Biochemist: The target is a stress-response A/B barrel domain-containing protein from Algoriphagus: MKKSFLYAVPFWLFFACGSAEKQPIVQDSMPPETQIIETPMPDSVLRHVVLFGFKETSSPEDVQKVIDAFKALPSQISEIKDFEWGTNSSPEGLNQGLTHAFTLTFHSDADRDAYLPHPAHKEFGAILGPHLDKVTVLDYWTKD

The starting design is an 84-residue minibinder: GGGKKPSELSPEEKKERFMETFEEEAKDYPEVTEEDKEKLKKILEEKMKSSPNFLFSAHAELVKEGNEALADAHWFAMIAFYQQ

Modelled complex:
Amino acid sequence: MKKSFLYAVPFWLFFACGSAEKQPIVQDSMPPETQIIETPMPDSVLRHVVLFGFKETSSPEDVQKVIDAFKALPSQISEIKDFEWGTNSSPEGLNQGLTHAFTLTFHSDADRDAYLPHPAHKEFGAILGPHLDKVTVLDYWTKD
Amino acid sequence: GGGKKPSELSPEEKKERFMETFEEEAKDYPEVTEEDKEKLKKILEEKMKSSPNFLFSAHAELVKEGNEALADAHWFAMIAFYQQ
Repeated sequence: MKKSFLYAVPFWLFFACGSAEKQPIVQDSMPPETQIIETPMPDSVLRHVVLFGFKETSSPEDVQKVIDAFKALPSQISEIKDFEWGTNSSPEGLNQGLTHAFTLTFHSDADRDAYLPHPAHKEFGAILGPHLDKVTVLDYWTKD
Repeated sequence: GGGKKPSELSPEEKKERFMETFEEEAKDYPEVTEEDKEKLKKILEEKMKSSPNFLFSAHAELVKEGNEALADAHWFAMIAFYQQ
């Protein structure tokens, strides 16, 4: 995202045979000739959007355990590059019983595909399962 | 029967197709007995009564019962089933 750029600067003329030191300063600079010519990485990411509705028999505490377990996955599964969630506040009544939304961001299909069988995801599934009434999932690559 | 997506299946069709996927996955789990498979079928039939998402609640039940091989086979079968 934020690309640091390379500077290589022997601002003294000490280059002499002694060897200056400074040259492969990598952190703050990069060679111009290595910049990508084509833009193979538009700012497109893969969104994995999960909408849940919970059983009427599940308490708010049960639902909170599911929320907390889902919120913990990004720290356990490095392929999840971003995570956000919330509850429905749309006034139109078109949510069809889905009350909670979770959006995970991946940088590739392969990363999403590694998330699915991940042991932490399996453990989340065991916490979710007793409480799940409805689920809808939408995966999309972002577009302008 | 493999033309429909999981969301388009009736509960009984979903159970039937899932069990086909599970039988293939269970080949990698020699500890899973025929008795385990019959238990799974009964759990699925029970969970179907309370939710169209009964594969998720069945997974949770298997984990709670502590049969790791059966629970793992079920989980990976779920992944394979939904990726079709």

Where do they meet?

Structural biologist: Every structure and outcome here is predicted, not measured. The binder's third and fourth helices cover a largely helical stretch of the target. On helix 3, Phe56 meets target Leu132, while His59, Ala60 and Val63 gather around target Ala126. On helix 4, Asp72 and Trp75 engage target Lys122, and Phe76 and Ile79 rest on target Pro117. Binder Asn53 reaches from a loop to target Leu132 and Asp133.

Biochemist: What do the binder substitutions p.Ser57Asn and p.Asp72Tyr do in the first round?

Structural biologist: Ser57 grazes target Gly129, and Asp72 forms a salt bridge with target Lys122. Predicted binding is far weaker than for the template, meaning the best design so far, which stays. No reliable pose emerges. Losing the salt bridge is a plausible cause, though either substitution could contribute.

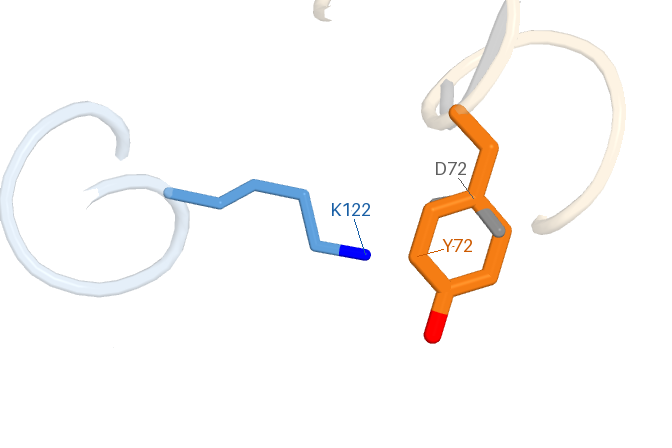
Binder p.Asp72Tyr overlaid on the earlier pose by target Lys122, with the old side chain gray, the new orange and the target blue. These views use one predicted model apiece and draw its polar contacts as dashes; the description keeps to bonds found in a majority of the models.

Biochemist: What about p.Ser51His?

Structural biologist: This loop serine just brushes target Leu132 and Asp133. Computed binding drops sharply, and the binder's placement becomes uncertain. Such light contacts don't explain the loss.

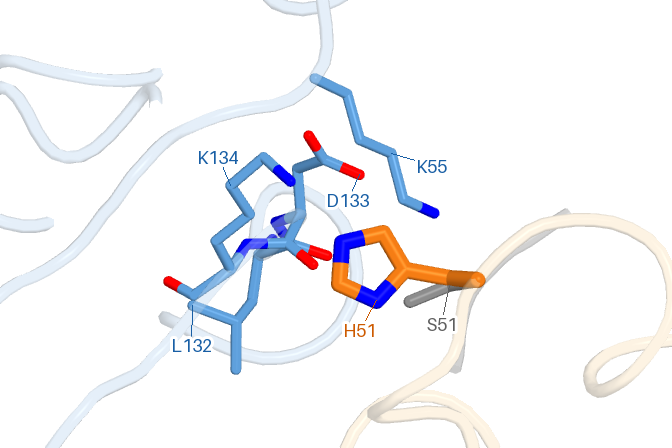
Binder p.Ser51His overlaid on the earlier pose, near target Leu132 and Asp133.

Biochemist: And p.His59Tyr?

Structural biologist: His59 lies against target Lys122, Gly125 and Ala126, hydrogen-bonding to the lysine's backbone. Predicted binding is about the same, so the template keeps histidine. Tyrosine preserves that bond and the glycine and alanine contacts, suggesting that another polar ring can serve.

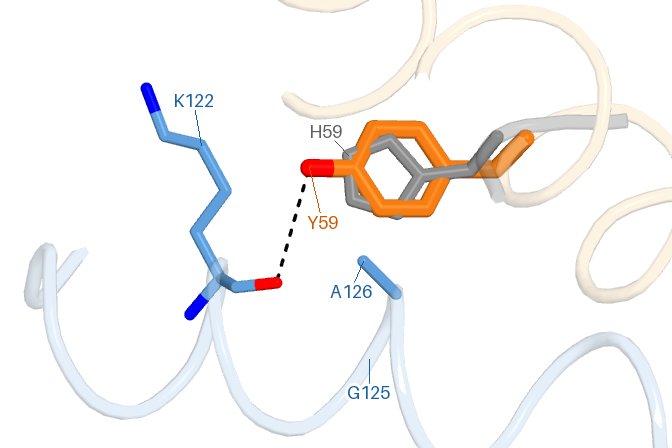
Binder p.His59Tyr with target Lys122, Gly125 and Ala126.

Biochemist: How does p.Ala71Ser fare?

Structural biologist: Ala71, on helix 4, has no consistent target contact. The modelled interaction gets much stronger, and this becomes the template. Ser71 hydrogen-bonds to target Lys122, and binder Trp75 gains a hydrogen bond to the backbone of target Leu116. The added hydroxyl may help seat the whole helix.

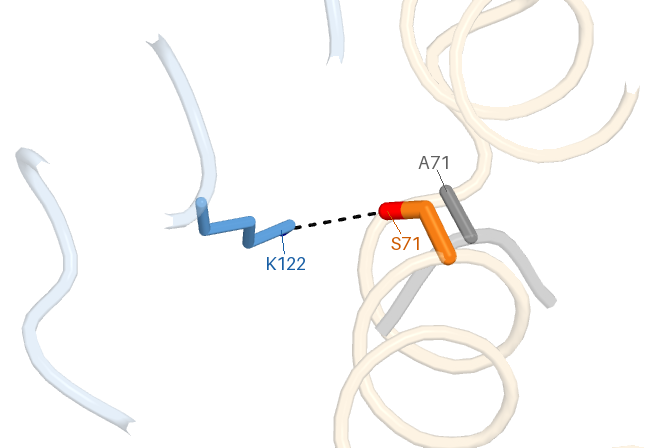
Binder p.Ala71Ser with target Lys122.

Biochemist: What follows from p.Ala60Leu?

Structural biologist: Ala60 nestles against target Ala126 and Pro130. The substitution is expected to hurt badly, and gives no dependable pose. Leucine probably needs more room than this close approach allows.

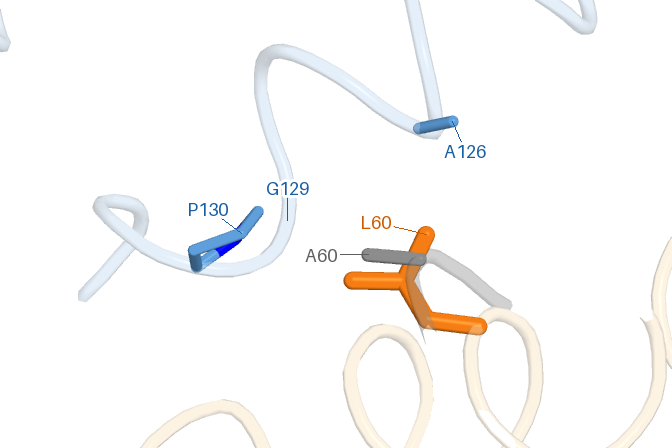
Binder p.Ala60Leu with target Ala126, Gly129 and Pro130.

Biochemist: And p.Phe76Asn, on helix 4?

Structural biologist: The phenyl ring rests on target Pro117. Computed binding goes up, so Asn76 joins the template. It only skims that proline, so the contacts don't explain the gain. Perhaps a smaller, polar residue suits this edge of the interface.

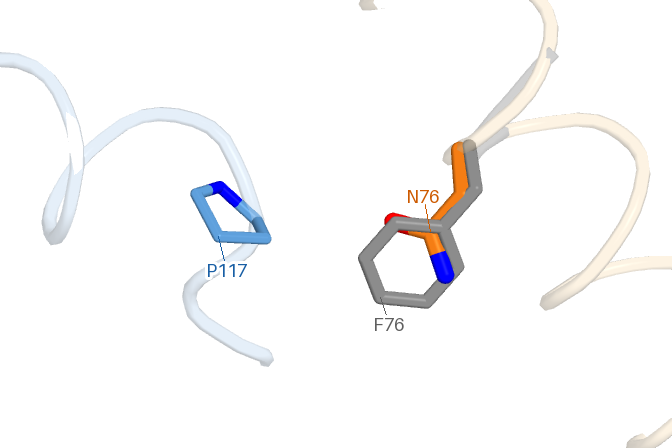
Binder p.Phe76Asn with target Pro117.

Biochemist: What does p.Ala60Phe do?

Structural biologist: In this template, Ala60 touches target Ala126, Gly129 and Pro130. Predicted binding is far weaker, with no trustworthy placement. As with leucine, the likely problem is bulk where a methyl group fits.

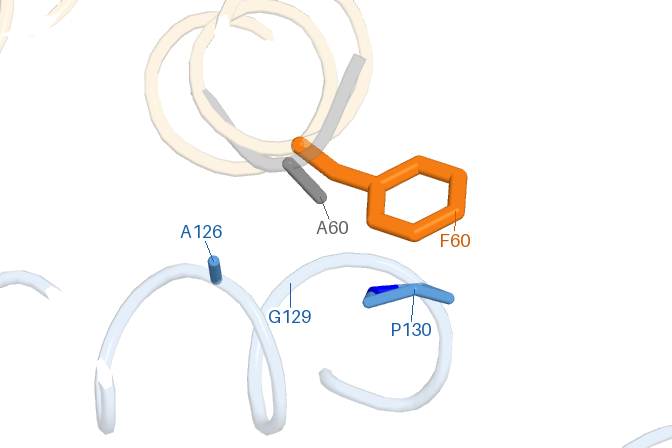
Binder p.Ala60Phe with target Ala126, Gly129 and Pro130.

Biochemist: How about p.Asn53Ile together with p.Phe56Asn?

Structural biologist: Asn53 touches target Leu132 and hydrogen-bonds to the backbone of target Asp133, while Phe56 covers target Leu128 and Leu132. The pair is predicted to diminish binding greatly, leaving the pose unresolved. Removing the ring from two greasy leucines could be costly, but neither substitution is tested alone.

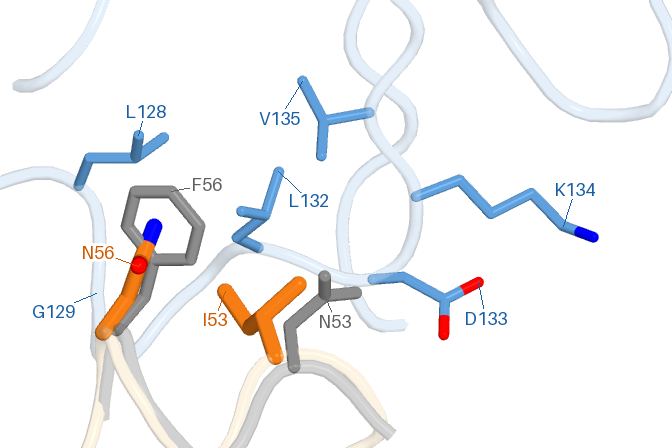
Binder p.Asn53Ile and p.Phe56Asn overlaid on the earlier pose, near target Leu128, Leu132 and Asp133.

Biochemist: What happens with p.Glu68Lys?

Structural biologist: Glu68, on helix 4, makes glancing contact with target Lys122. The modelled interaction gets weaker, so glutamate stays. The new lysine puts a positive charge beside the target's, and the two presumably repel.

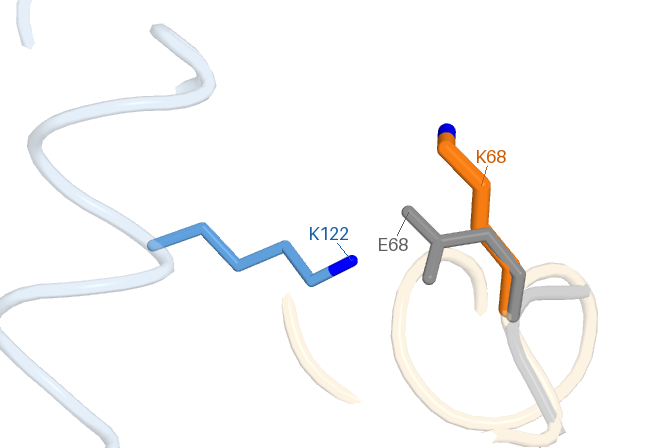
Binder p.Glu68Lys with target Lys122.

Biochemist: And the round combining p.Ser57Asn and p.Val63Tyr?

Structural biologist: Ser57 brushes target Gly129, and Val63 sits on target Ala126. Computed binding goes down. Asn57 lightly touches target Lys55, Gly129 and Pro130, while Tyr63 spreads over target Lys122, Glu123 and Ala126. Wider contact need not mean a better fit, and it is unclear which substitution is responsible.

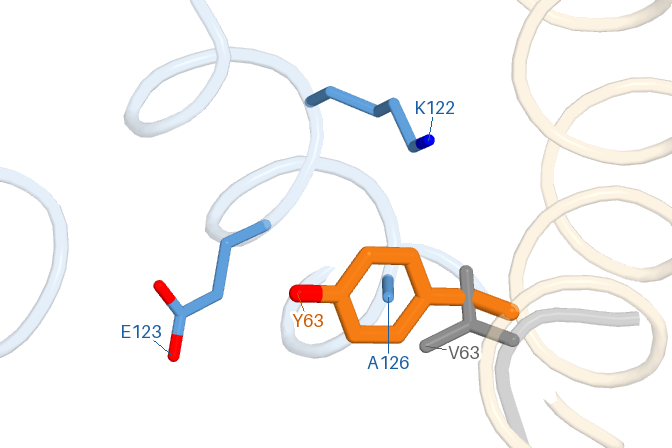
Binder p.Val63Tyr with target Lys122, Glu123 and Ala126.

Biochemist: What about p.Ala60Ser?

Structural biologist: The alanine faces target Ala126, Gly129 and Pro130. Predicted binding is essentially unchanged, and the template keeps alanine. Serine still meets target Ala126 and Pro130, adding a hydrogen bond to the former's backbone. It seems small enough to fit, though the bond may only repay the cost of taking its hydroxyl out of water.

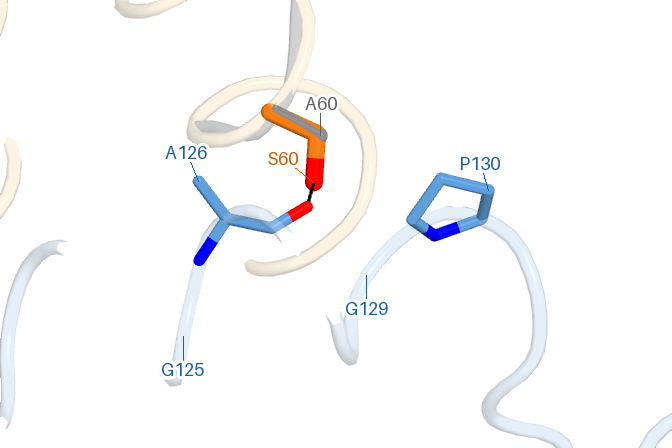
Binder p.Ala60Ser with target Gly125, Ala126, Gly129 and Pro130.

Biochemist: How does p.Ala60Leu fare alongside p.Ile79Val?

Structural biologist: Ala60 has those same partners, and Ile79 leans on target Leu116 and Pro117. The modelled interaction gets much weaker. The binder adopts a different pose, with Leu60 against target Gly125 and Leu128, and Val79 scarcely reaching target Pro117. That fits the idea that leucine is too large for the alanine's place.

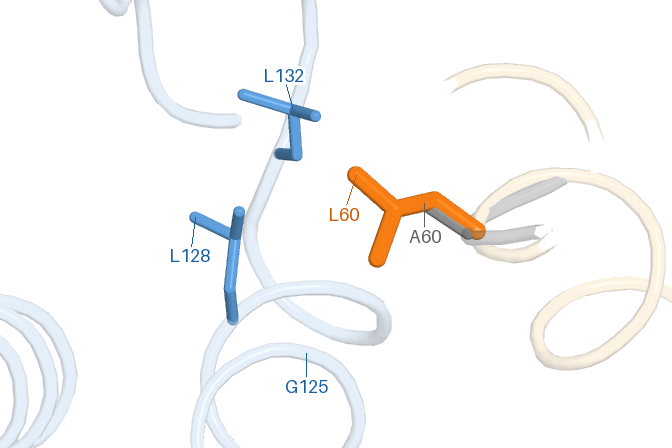
Binder p.Ala60Leu near target Gly125, Leu128 and Leu132, with the old binder overlaid on the new pose.

Biochemist: And p.Trp75Val with p.Ile79Val?

Structural biologist: Trp75 lies across target His121, Lys122 and Gly125 and bonds to the backbone of target Leu116. Ile79 meets that leucine and target Pro117. Computed binding falls steeply, and no convincing pose remains. Valine has neither the indole's breadth nor its hydrogen-bond donor, which may matter, although shortening Ile79 could contribute too.

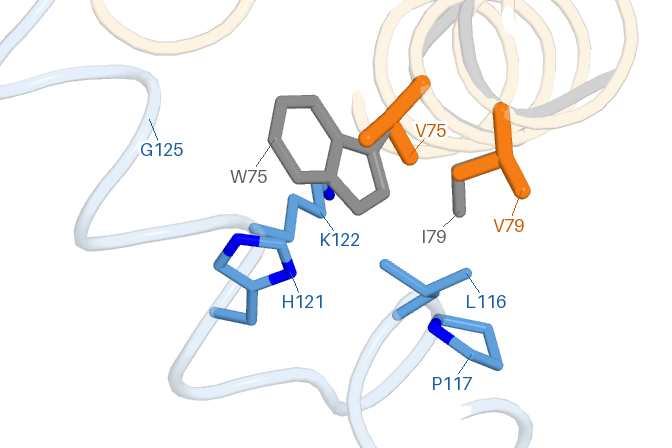
Binder p.Trp75Val and p.Ile79Val overlaid on the earlier pose, near target Leu116, Pro117, His121 and Lys122.

Biochemist: What does p.His59Val do?

Structural biologist: His59 bonds to the backbone of target Lys122 and covers target Gly125 and Ala126. This is expected to hurt severely. Val59 makes no lasting target contact, probably because it lacks the reach and polar group that histidine and tyrosine share.

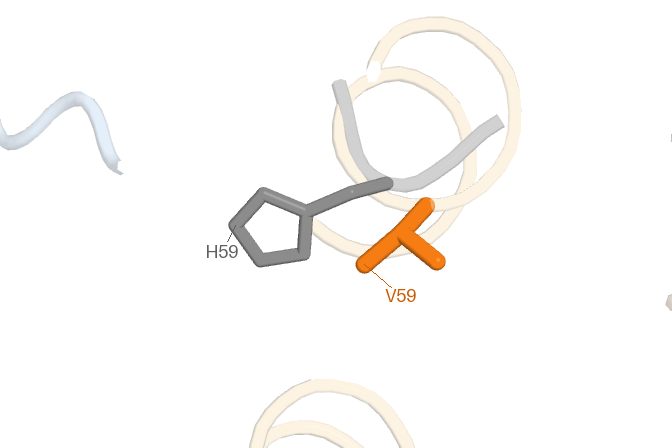
Binder p.His59Val, with the old binder overlaid on the new pose.

Biochemist: And p.Asp72Gly?

Structural biologist: Asp72 pairs its charge with target Lys122. Predicted binding is far weaker, with no settled pose. Together with the first round, this suggests that the salt bridge matters, though glycine may also loosen helix 4.

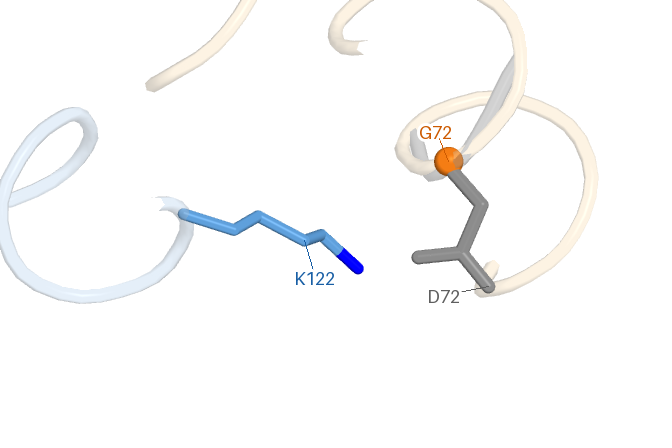
Binder p.Asp72Gly overlaid on the earlier pose, near target Lys122.

Biochemist: What comes of p.Asn53Tyr plus p.Trp75Ser?

Structural biologist: Both original residues hydrogen-bond to the target's backbone, Asn53 at Asp133 and Trp75 at Leu116. The pair is predicted to diminish binding sharply, and the binder cannot be placed reliably. Losing the tryptophan's broad surface is again a suspect, but its effect isn't isolated.

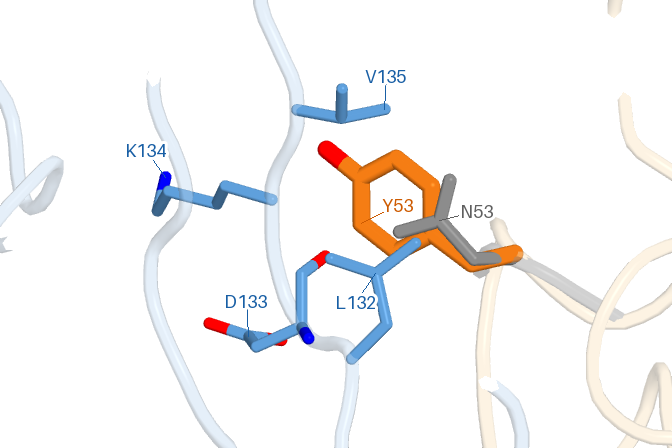
Binder p.Asn53Tyr overlaid on the earlier pose, near target Leu132, Asp133 and Val135.

Biochemist: How about p.Asn53Met?

Structural biologist: Besides that backbone bond, Asn53 contacts target Leu132. The modelled interaction gets stronger, and Met53 enters the template. It lies along target Leu132, Asp133 and Val135, where a strand begins. Flexible, nonpolar packing apparently outweighs the lost bond. Isoleucine and tyrosine came with other substitutions, so they offer no clean comparison.

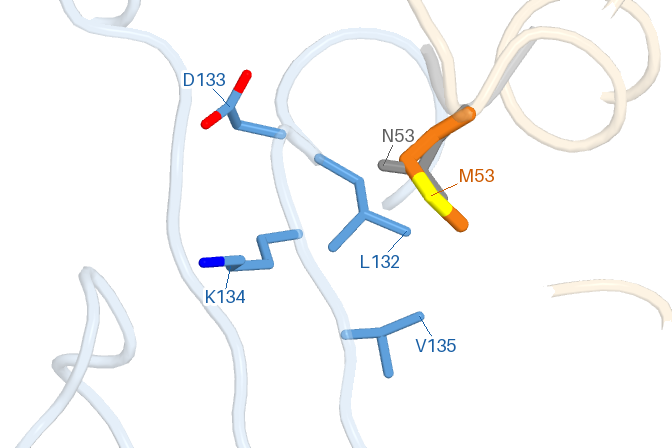
Binder p.Asn53Met with target Leu132, Asp133 and Val135.

Biochemist: And p.Pro52Lys with p.Ser57Asp?

Structural biologist: Pro52, in the loop, grazes target Asp133, as Ser57 does target Gly129. The pair is predicted to boost binding, and both join the template. Lys52 forms a salt bridge with target Asp133, and Asp57 with target Lys55, while Met53 loses contact with target Val135 and Ala60 with target Gly129. The matched charges probably outweigh those losses, though neither substitution can take sole credit.

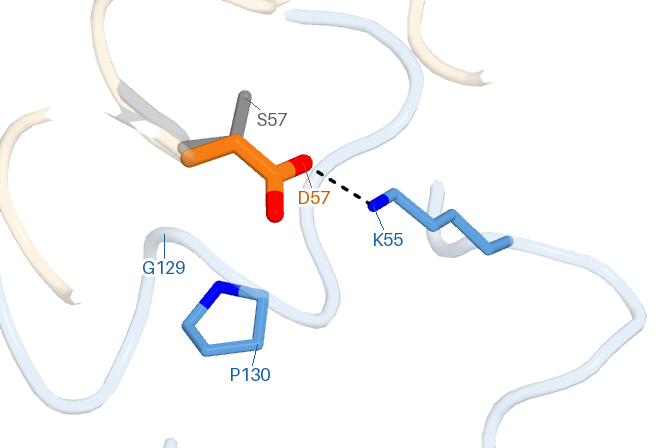
Binder p.Ser57Asp with target Lys55, Gly129 and Pro130.

Biochemist: Which design comes out best overall?

Structural biologist: The one carrying p.Pro52Lys, p.Asn53Met, p.Ser57Asp, p.Ala71Ser and p.Phe76Asn. Its predicted binding is far stronger than the starting design's, and its interface is modelled with confidence. Its sequence is: GGGKKPSELSPEEKKERFMETFEEEAKDYPEVTEEDKEKLKKILEEKMKSSKMFLFDAHAELVKEGNEALSDAHWNAMIAFYQQ

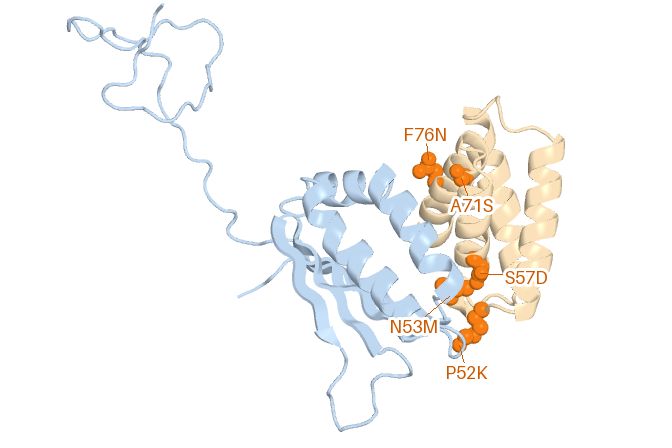
The final complex, with the target pale blue, the binder pale orange and side chains that differ from the start as orange spheres.

Biochemist: So what does this target want from a binder?

Structural biologist: The predictions favor polar and acidic partners for target Lys122, namely binder Ser71 and Asp72, with a hydrogen-bonding ring, histidine or tyrosine, at binder position 59. Position 60 should stay small, alanine or serine, against target Ala126 and Pro130. Methionine suits binder position 53 and asparagine position 76, while Lys52 and Asp57 are favored as a pair, opposite target Asp133 and Lys55.

Binder Phe56, Val63, Trp75 and Ile79 supply nonpolar contact and look worth keeping, although the evidence comes only from paired substitutions. The predictions argue against histidine at binder position 51, a short nonpolar residue at 59, bulk at 60, a positive charge at 68 and loss of the acid at 72.